The target is an alpha/beta hydrolase, or possibly one domain of it, from an unclassified Bradyrhizobium. Its binding site combines a beta strand available for backbone pairing with surrounding helices and loops rich in hydrophobic side chains.

Target sequence: MLSLELCGRHPDLASGLIMIDSIVLPPSHLREAPAIRQLVEGISGPNYLATSRANAWEIGCDYDDPARRKAIFDAYIRPPCEATPQYVAVSAFVNALSHDPEPAAATCRLPMAYISADVPMVNMARDLDRLQQLCPQLVVAKTMLAGHFNTIEVADQVNAMIERFLAVGMRPRAP

Starting minibinder, 78 residues: MGFGVVLFYNKKKNRIIPQGPFPFSEKIAEFLKLPSGIKVIPIPPPPEIVDFSKLSDEELKEFIKKHFPAFDEDDDDS

Co-folded model of the target and the binder:
Amino acid sequence: MLSLELCGRHPDLASGLIMIDSIVLPPSHLREAPAIRQLVEGISGPNYLATSRANAWEIGCDYDDPARRKAIFDAYIRPPCEATPQYVAVSAFVNALSHDPEPAAATCRLPMAYISADVPMVNMARDLDRLQQLCPQLVVAKTMLAGHFNTIEVADQVNAMIERFLAVGMRPRAP
Amino acid sequence: MGFGVVLFYNKKKNRIIPQGPFPFSEKIAEFLKLPSGIKVIPIPPPPEIVDFSKLSDEELKEFIKKHFPAFDEDDDDS
Repeated sequence: MLSLELCGRHPDLASGLIMIDSIVLPPSHLREAPAIRQLVEGISGPNYLATSRANAWEIGCDYDDPARRKAIFDAYIRPPCEATPQYVAVSAFVNALSHDPEPAAATCRLPMAYISADVPMVNMARDLDRLQQLCPQLVVAKTMLAGHFNTIEVADQVNAMIERFLAVGMRPRAP
Repeated sequence: MGFGVVLFYNKKKNRIIPQGPFPFSEKIAEFLKLPSGIKVIPIPPPPEIVDFSKLSDEELKEFIKKHFPAFDEDDDDS
């Protein structure tokens, strides 16, 4: 579900937002990439599960060692990936690539943080610059040496960033 | 691609509600180890996909009340 739409229309739902490597603005480089076209075709067809598993493997990283990457994938990433109904995954992915979140972002006034992965798989730096123009209160952070599943891969970094934001980043910013 | 999650923080209730692709958002909650007694309450997905941009403000309030009760629940320490 689109968090900016919810908070723009119902700002009393939360005191703040922390986005973790989520698609927030339509990433132009993703829409035009041949690999993304192949991914959309694959998850829309009979090879859904194999396509979804391969994608989830590819976007995760573990610079420590390959055995840890596999252990994390098998324990925490592959099971929820395989449990997701195809129509849910297709609808969510296509919507994220085509939805225009800027009207909602322009109205959201909550304290906000974005914690990106070390690899720009979801958003490029200019996409985050645009989000910060719409939401000048936005605090941006990036985990070091981790892939898309940074909440699992480098949980200590993510938890520390969340704690810091909650402690000192929740204050309103002057316009 | 896109397995990101958004954390909704409620300061008064001292809660974080992760929202994202289910059941991945539920697995992420296992890794959120925050101090000061902050509760992490993952929410299950709704039974159907809804385009929130097509809902009136009243319809959206009813949808949230029906499917995301963690946003409206009283403080219930467990």

All structures and effects here come from a prediction model, with nothing measured in the lab.

The binder lays its first strand, V5 to Y9, alongside target S15 to I20. Its first helix rests near target P80 and I152, and its second near target R9 and H10. Each mutant is built on the best design so far, the incumbent, and compared with it. Mutations are always in the binder, and target residues are labelled as such.

The first mutant, N10S/K11T, alters the end of the pairing strand, where N10 grazes target L13 and S15 and the K11 backbone hydrogen-bonds to that serine. It is predicted to bind worse. T11 keeps the backbone bond and adds another hydrogen bond to target S15, while the distant F3 stops packing against target H148. An extra bond may gain little when water can serve as the partner instead.

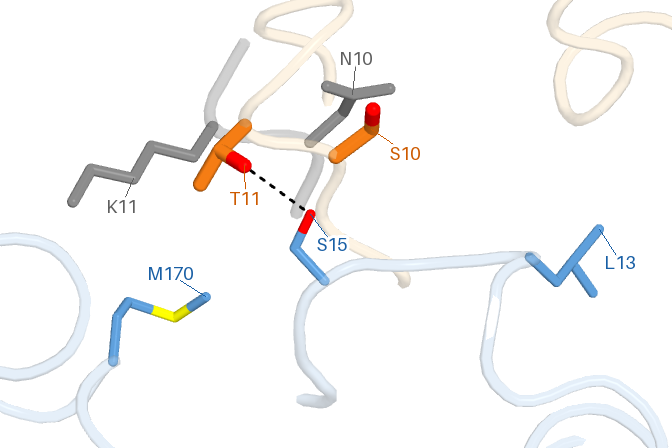
N10S/K11T near target L13, S15 and M170, with old side chains gray, new ones orange and target residues blue. Here and below, any dashes link polar atoms that lie close in one sampled model; some don't hold up in repeat predictions, and the text doesn't count them.

In I16V/F71W, the old isoleucine skims target I162 and L166, and the phenylalanine rests on target L13. Predicted binding is about the same. V16 has no lasting contact, while the larger W71 also reaches target L6, so a small loss and gain may cancel.

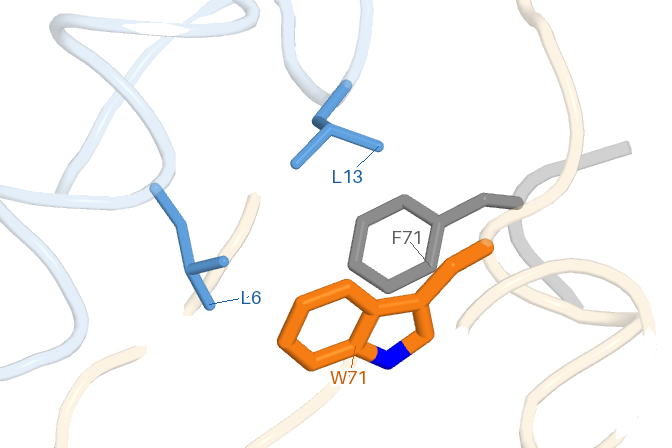
F71W beside target L6 and L13.

G2L/Y9D/L34I/P35G touches several regions. G2 lies loosely by target I23 and H148, and Y9 pairs with the target strand while covering target L166 and M170. L34 and P35 meet target I162 and E163, respectively. The set is predicted to diminish binding. L2 reaches target I59, and D9 keeps the pairing but loses target L166. Putting a charge in place of a ring on this hydrophobic patch is one plausible cost.

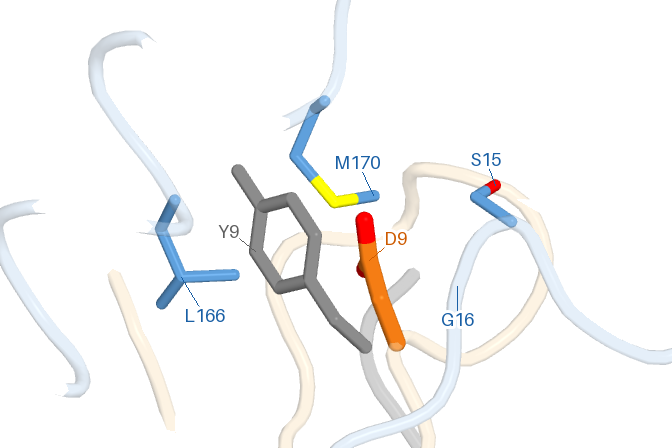
Y9D with target S15, G16, L166 and M170.

M1I/F31L replaces a methionine lying against target L39 and F93 and a ring spanning target Y76, I152 and A155. The model predicts worse binding. Of those packing partners, I1 retains only target F93 and L31 only target I152. Both side chains have less reach, and either could be responsible.

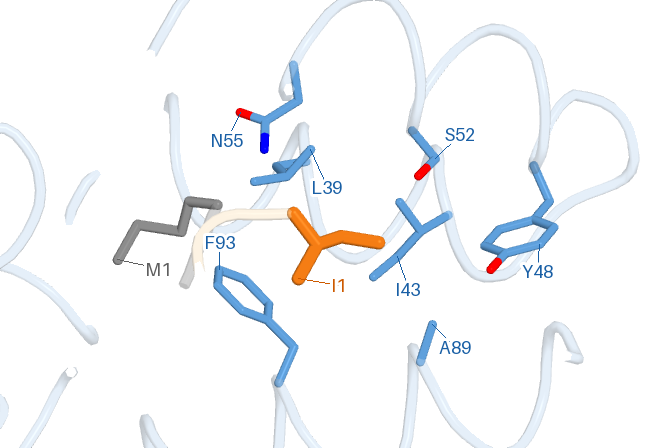
M1I among target residues including L39, N55 and F93.

Next is L7H/N10L/F68M/F71I. L7 pairs its backbone with target I18 and nestles among target I18, I20 and I162. N10 makes only glancing contacts, F68 has no steady partner, and F71 touches target L13. This mutant is predicted to bind worse. M68 and I71 pick up target L2 and L6, respectively, but H7 loses its pairing and nearly all its packing. A polar ring probably suits this cluster of isoleucines poorly.

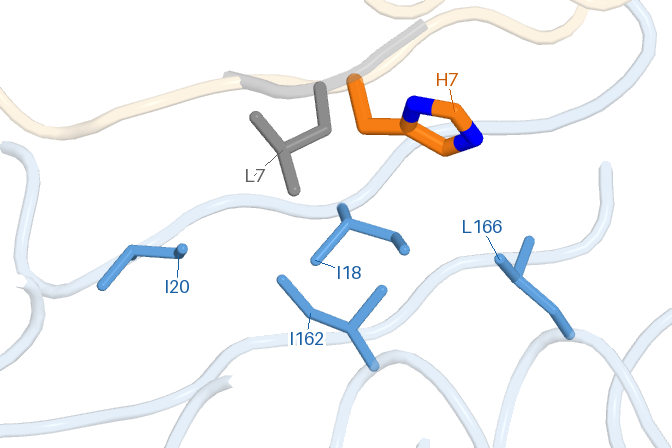
L7H facing target I18, I20, I162 and L166.

F8Y/I28S changes a ring surrounded by target S3, L6, C7, A14 and L17, and a helix residue touching target T151 and I152. Predicted binding hardly moves. Y8 keeps all the ring's neighbours, whereas S28 only brushes target T151. Position 8 seems to have room for a hydroxyl.

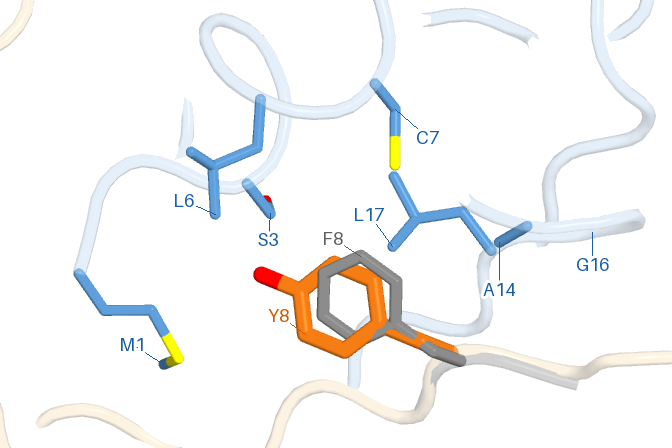
F8Y amid target S3, L6, C7, A14 and L17.

With V50A/K61D, the valine has no regular target contact and the lysine lies against target H10. The prediction is essentially unchanged. D61 adds a hydrogen bond to that histidine, but F24 loses target F149 and I152, which may offset any benefit.

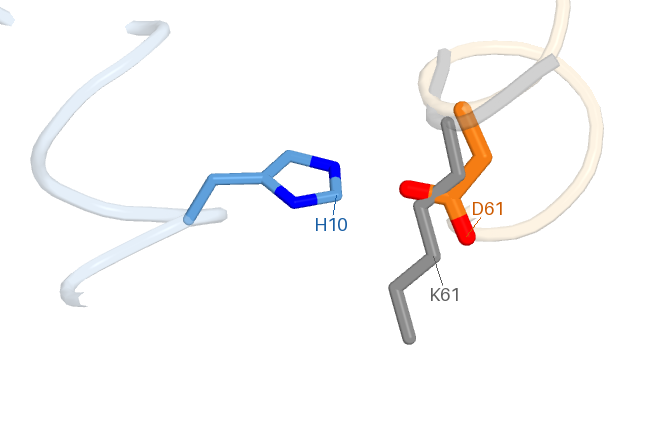
K61D next to target H10.

F8Y/F24V revisits the ring beside target L6 and C7 and shrinks F24, which contacts target P80, F149 and I152. It is predicted to bind about as well as the incumbent. Y8 keeps most of its packing, and V24 holds only target P80, suggesting that a large ring at 24 is dispensable in this combination.

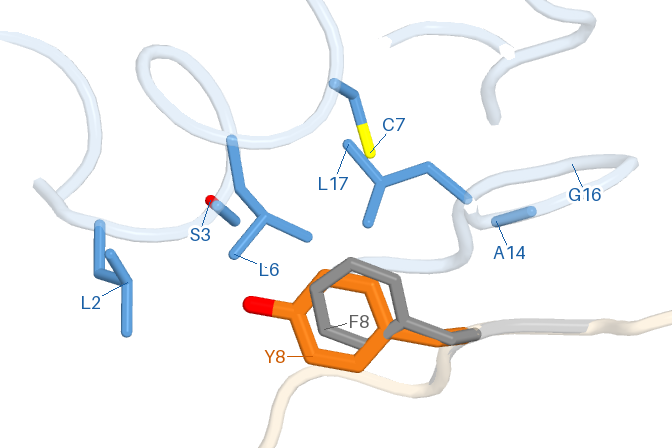
F8Y with target S3, L6, C7 and L17.

In Y9H/P23G/F31L/D57G, Y9 starts on target L166 and M170, P23 on target P80 and A83, and F31 on target Y76, I152 and A155. D57 forms a salt bridge with target R9. These mutations are predicted to diminish binding sharply. H9 preserves its contacts, but G23 almost lets go, L31 loses target A155, and the salt bridge disappears. The glycines may also loosen the backbone, so several costs could add up.

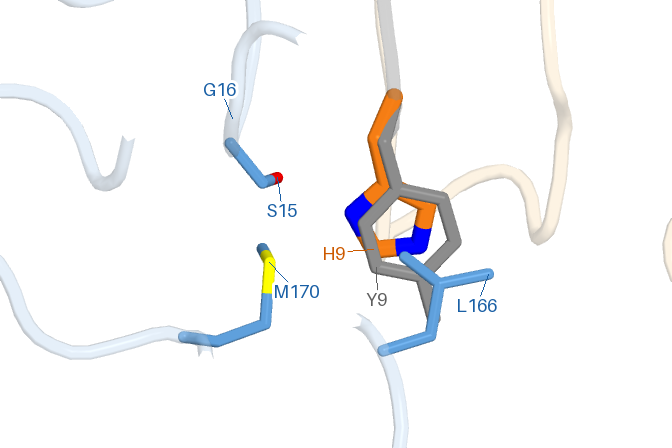
Y9H beside target S15, G16, L166 and M170.

F3Y/P23V adds a hydroxyl to the ring lodged among target A56, I59, H148 and F149, and replaces the proline on target P80 and A83. Predicted binding is far worse. The model cannot place this mutant reliably, so there are no contacts to explain why.

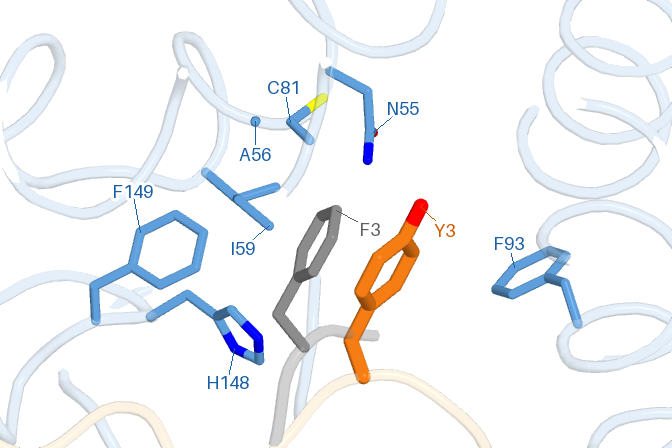
F3Y with target A56, I59, H148 and F149.

K27V/K61L exchanges two helix lysines, K27 at the fringe of target Y76 and P80, and K61 against target H10. The pair is predicted to boost binding, and this mutant becomes the incumbent. V27 now packs against both its neighbours, and L61 stays on target H10. Nonpolar side chains plausibly suit these ring surfaces better than flexible, charged ones, although neither mutation is tested alone.

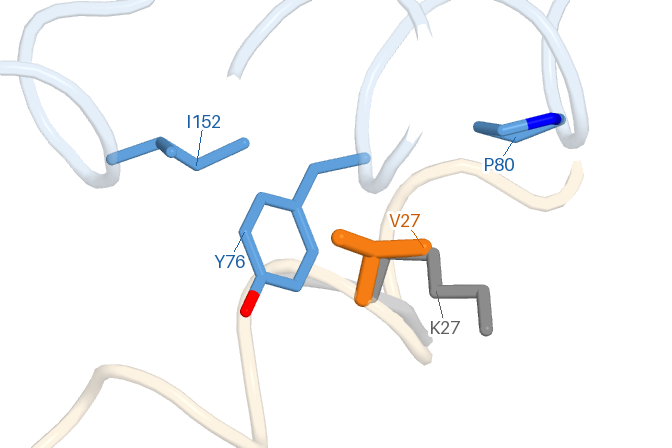
K27V near target Y76, P80 and I152.

On this background, F31T/L60F swaps the ring over target Y76, I152 and A155 and the leucine against target E5, R9 and H10. The result is predicted to bind worse. F60 adds target L2 and L6, but T31 scarcely reaches the target, and the backbone bonds from binder positions 31 and 33 to target N159 vanish. Those losses probably outweigh the added packing.

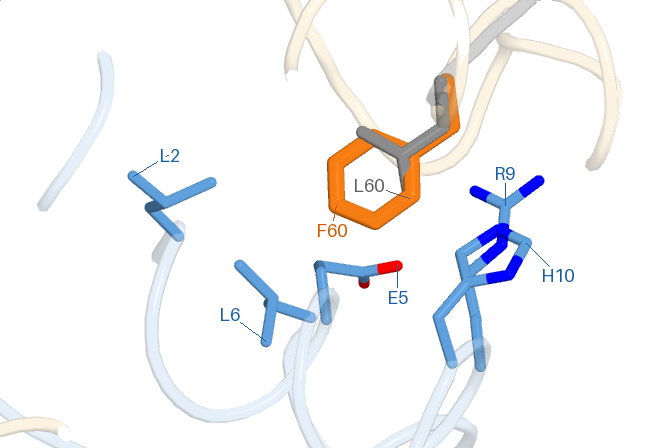
L60F among target L2, E5, L6, R9 and H10.

F3L/V6D acts near the binder's N-terminus. F3 currently contacts target A56, I59, C81, H148 and F149, while V6 touches target S3, L17 and M19. The mutant is predicted to bind better, and both mutations carry forward. L3 shifts to target F93 and keeps the backbone bond to target H148, while D6 hydrogen-bonds to target S3 and S22. Serine hydroxyls are good partners for a carboxylate, which may explain the gain, though the repacking could matter too.

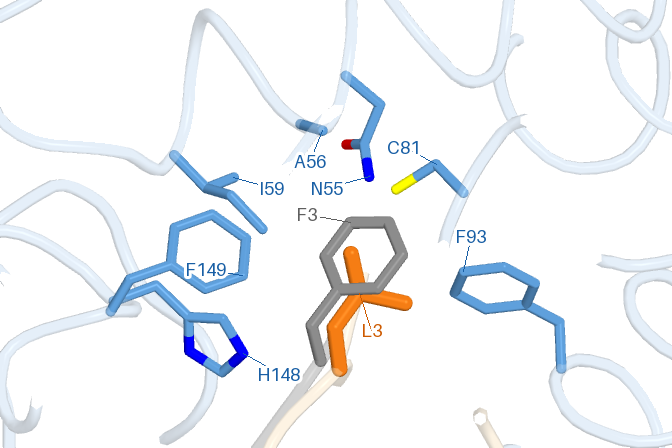
F3L with target A56, I59, C81, F93, H148 and F149.

P23N/F31K replaces the proline on target P80 and, again, the ring on target Y76, I152 and A155. The predicted effect is neutral. N23 adds hydrogen bonds to target A83 and T84, and K31 retains target Y76 and I152 and the backbone bond to target N159. Lysine's long hydrocarbon stem may partly stand in for the ring, or N23 may mask a loss.

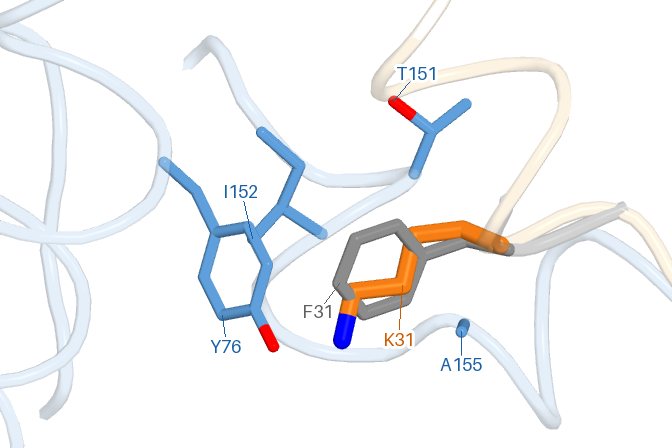
F31K beside target Y76, T151, I152 and A155.

In L7F/Q19N/D51E/S53A, L7 sits in the target's isoleucine cluster and Q19 touches target L2, while D51 and S53 only skim the surface around target H99. Much worse binding is predicted. F7 keeps the leucine's partners, N19 largely leaves target L2, and F22 loses target T84, A89 and F93. The bulkier ring might displace other parts of the binder, but its role is not isolated.

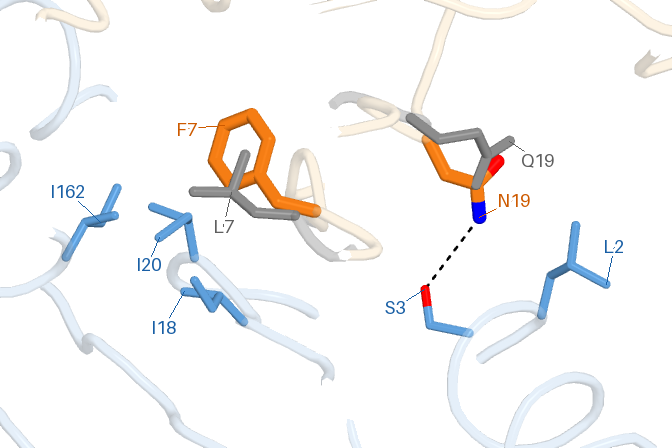
L7F/Q19N with target L2, S3, I18, I20 and I162.

F8Y/P23N/I43L/D72F changes the ring among target S3, L6, C7 and L17, the proline on target P80, and two loop residues without steady contacts. Together they are predicted to boost binding, giving a new incumbent. Y8 hydrogen-bonds to the backbone of target S3 and F72 settles on target L13, while N23 stays on target P80 and L43 remains unengaged. Since F8Y and P23N appeared earlier in neutral mutants, F72 is a tempting explanation, but the Y8 bond is also new and the background differs.

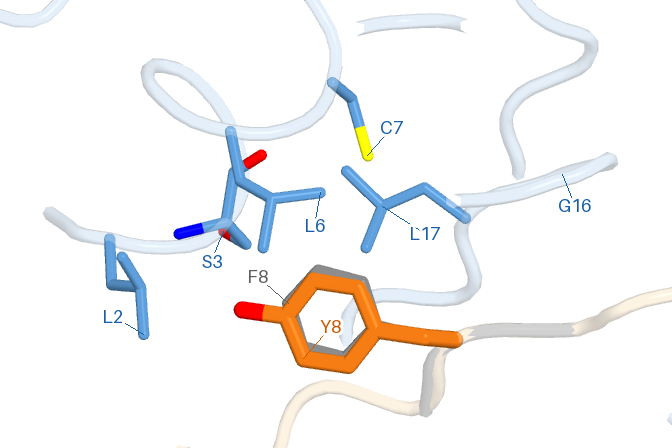
F8Y near target S3, L6, C7 and L17.

D6I/I16Y replaces the aspartate bonded to target S3 and S22 and enlarges a residue just within reach of target I162 and L166. This mutant is predicted to bind far worse. Y16 packs against target L166, but I6 cannot make the serine bonds, and binder M1 loses target I23, I36 and L39. The result fits a useful polar role for D6, although the tyrosine may share the blame.

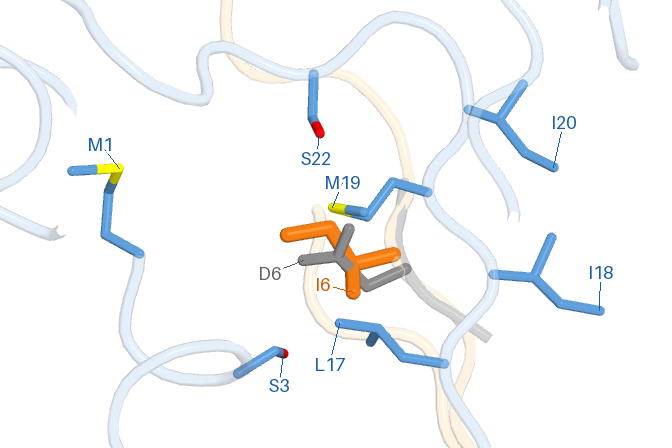
D6I with target S3, L17, M19 and S22.

L7W/L55K changes the leucine among target I18, I20 and I162 and another whose backbone bonds to target R9. It is predicted to diminish binding greatly. Both new residues keep those contacts, yet V5 loses its backbone bond to target S22, and F22 and I28 lose packing. As with phenylalanine, extra bulk at position 7 may disturb the fit elsewhere.

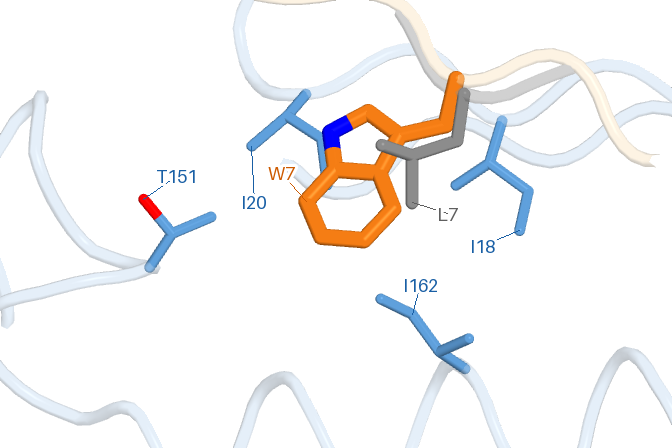
L7W against target I18, I20, T151 and I162.

The best design overall carries F3L/V6D/F8Y/P23N/K27V/I43L/K61L/D72F and is predicted to bind far better than the start, with a confidently modelled interface.

Final sequence: MGLGVDLYYNKKKNRIIPQGPFNFSEVIAEFLKLPSGIKVIPLPPPPEIVDFSKLSDEELLEFIKKHFPAFFEDDDDS

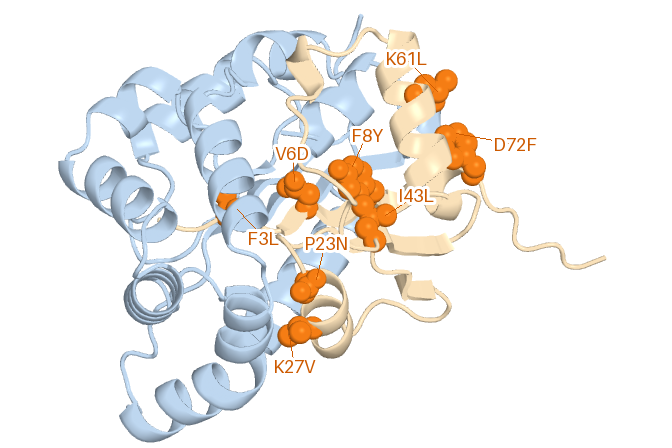
The final complex, with the target pale blue, the binder pale orange and side chains that differ from the start as orange spheres.

For this target, the predictions favor a paired strand at binder positions 5 to 9 whose side chains each match their surroundings. That means aspartate at 6 for the target serines, leucine at 7 for the isoleucine cluster, phenylalanine or tyrosine at 8, and tyrosine at 9 over target L166 and M170. Around the strand, they favor methionine at 1, leucine at 3, nonpolar residues at 27, 61 and 72, a long-reaching side chain such as phenylalanine at 31, and aspartate at 57 facing target R9.

They argue against histidine or bulky aromatics at 7, isoleucine at 6, aspartate at 9, leucine or threonine at 31, glycines at 23 and 57, and the F3Y/P23V pair. Because every mutant combines mutations, these preferences are inferences. Added contacts alone often fail to improve predicted binding, so each local gain is best weighed against what the rest of the interface gives up.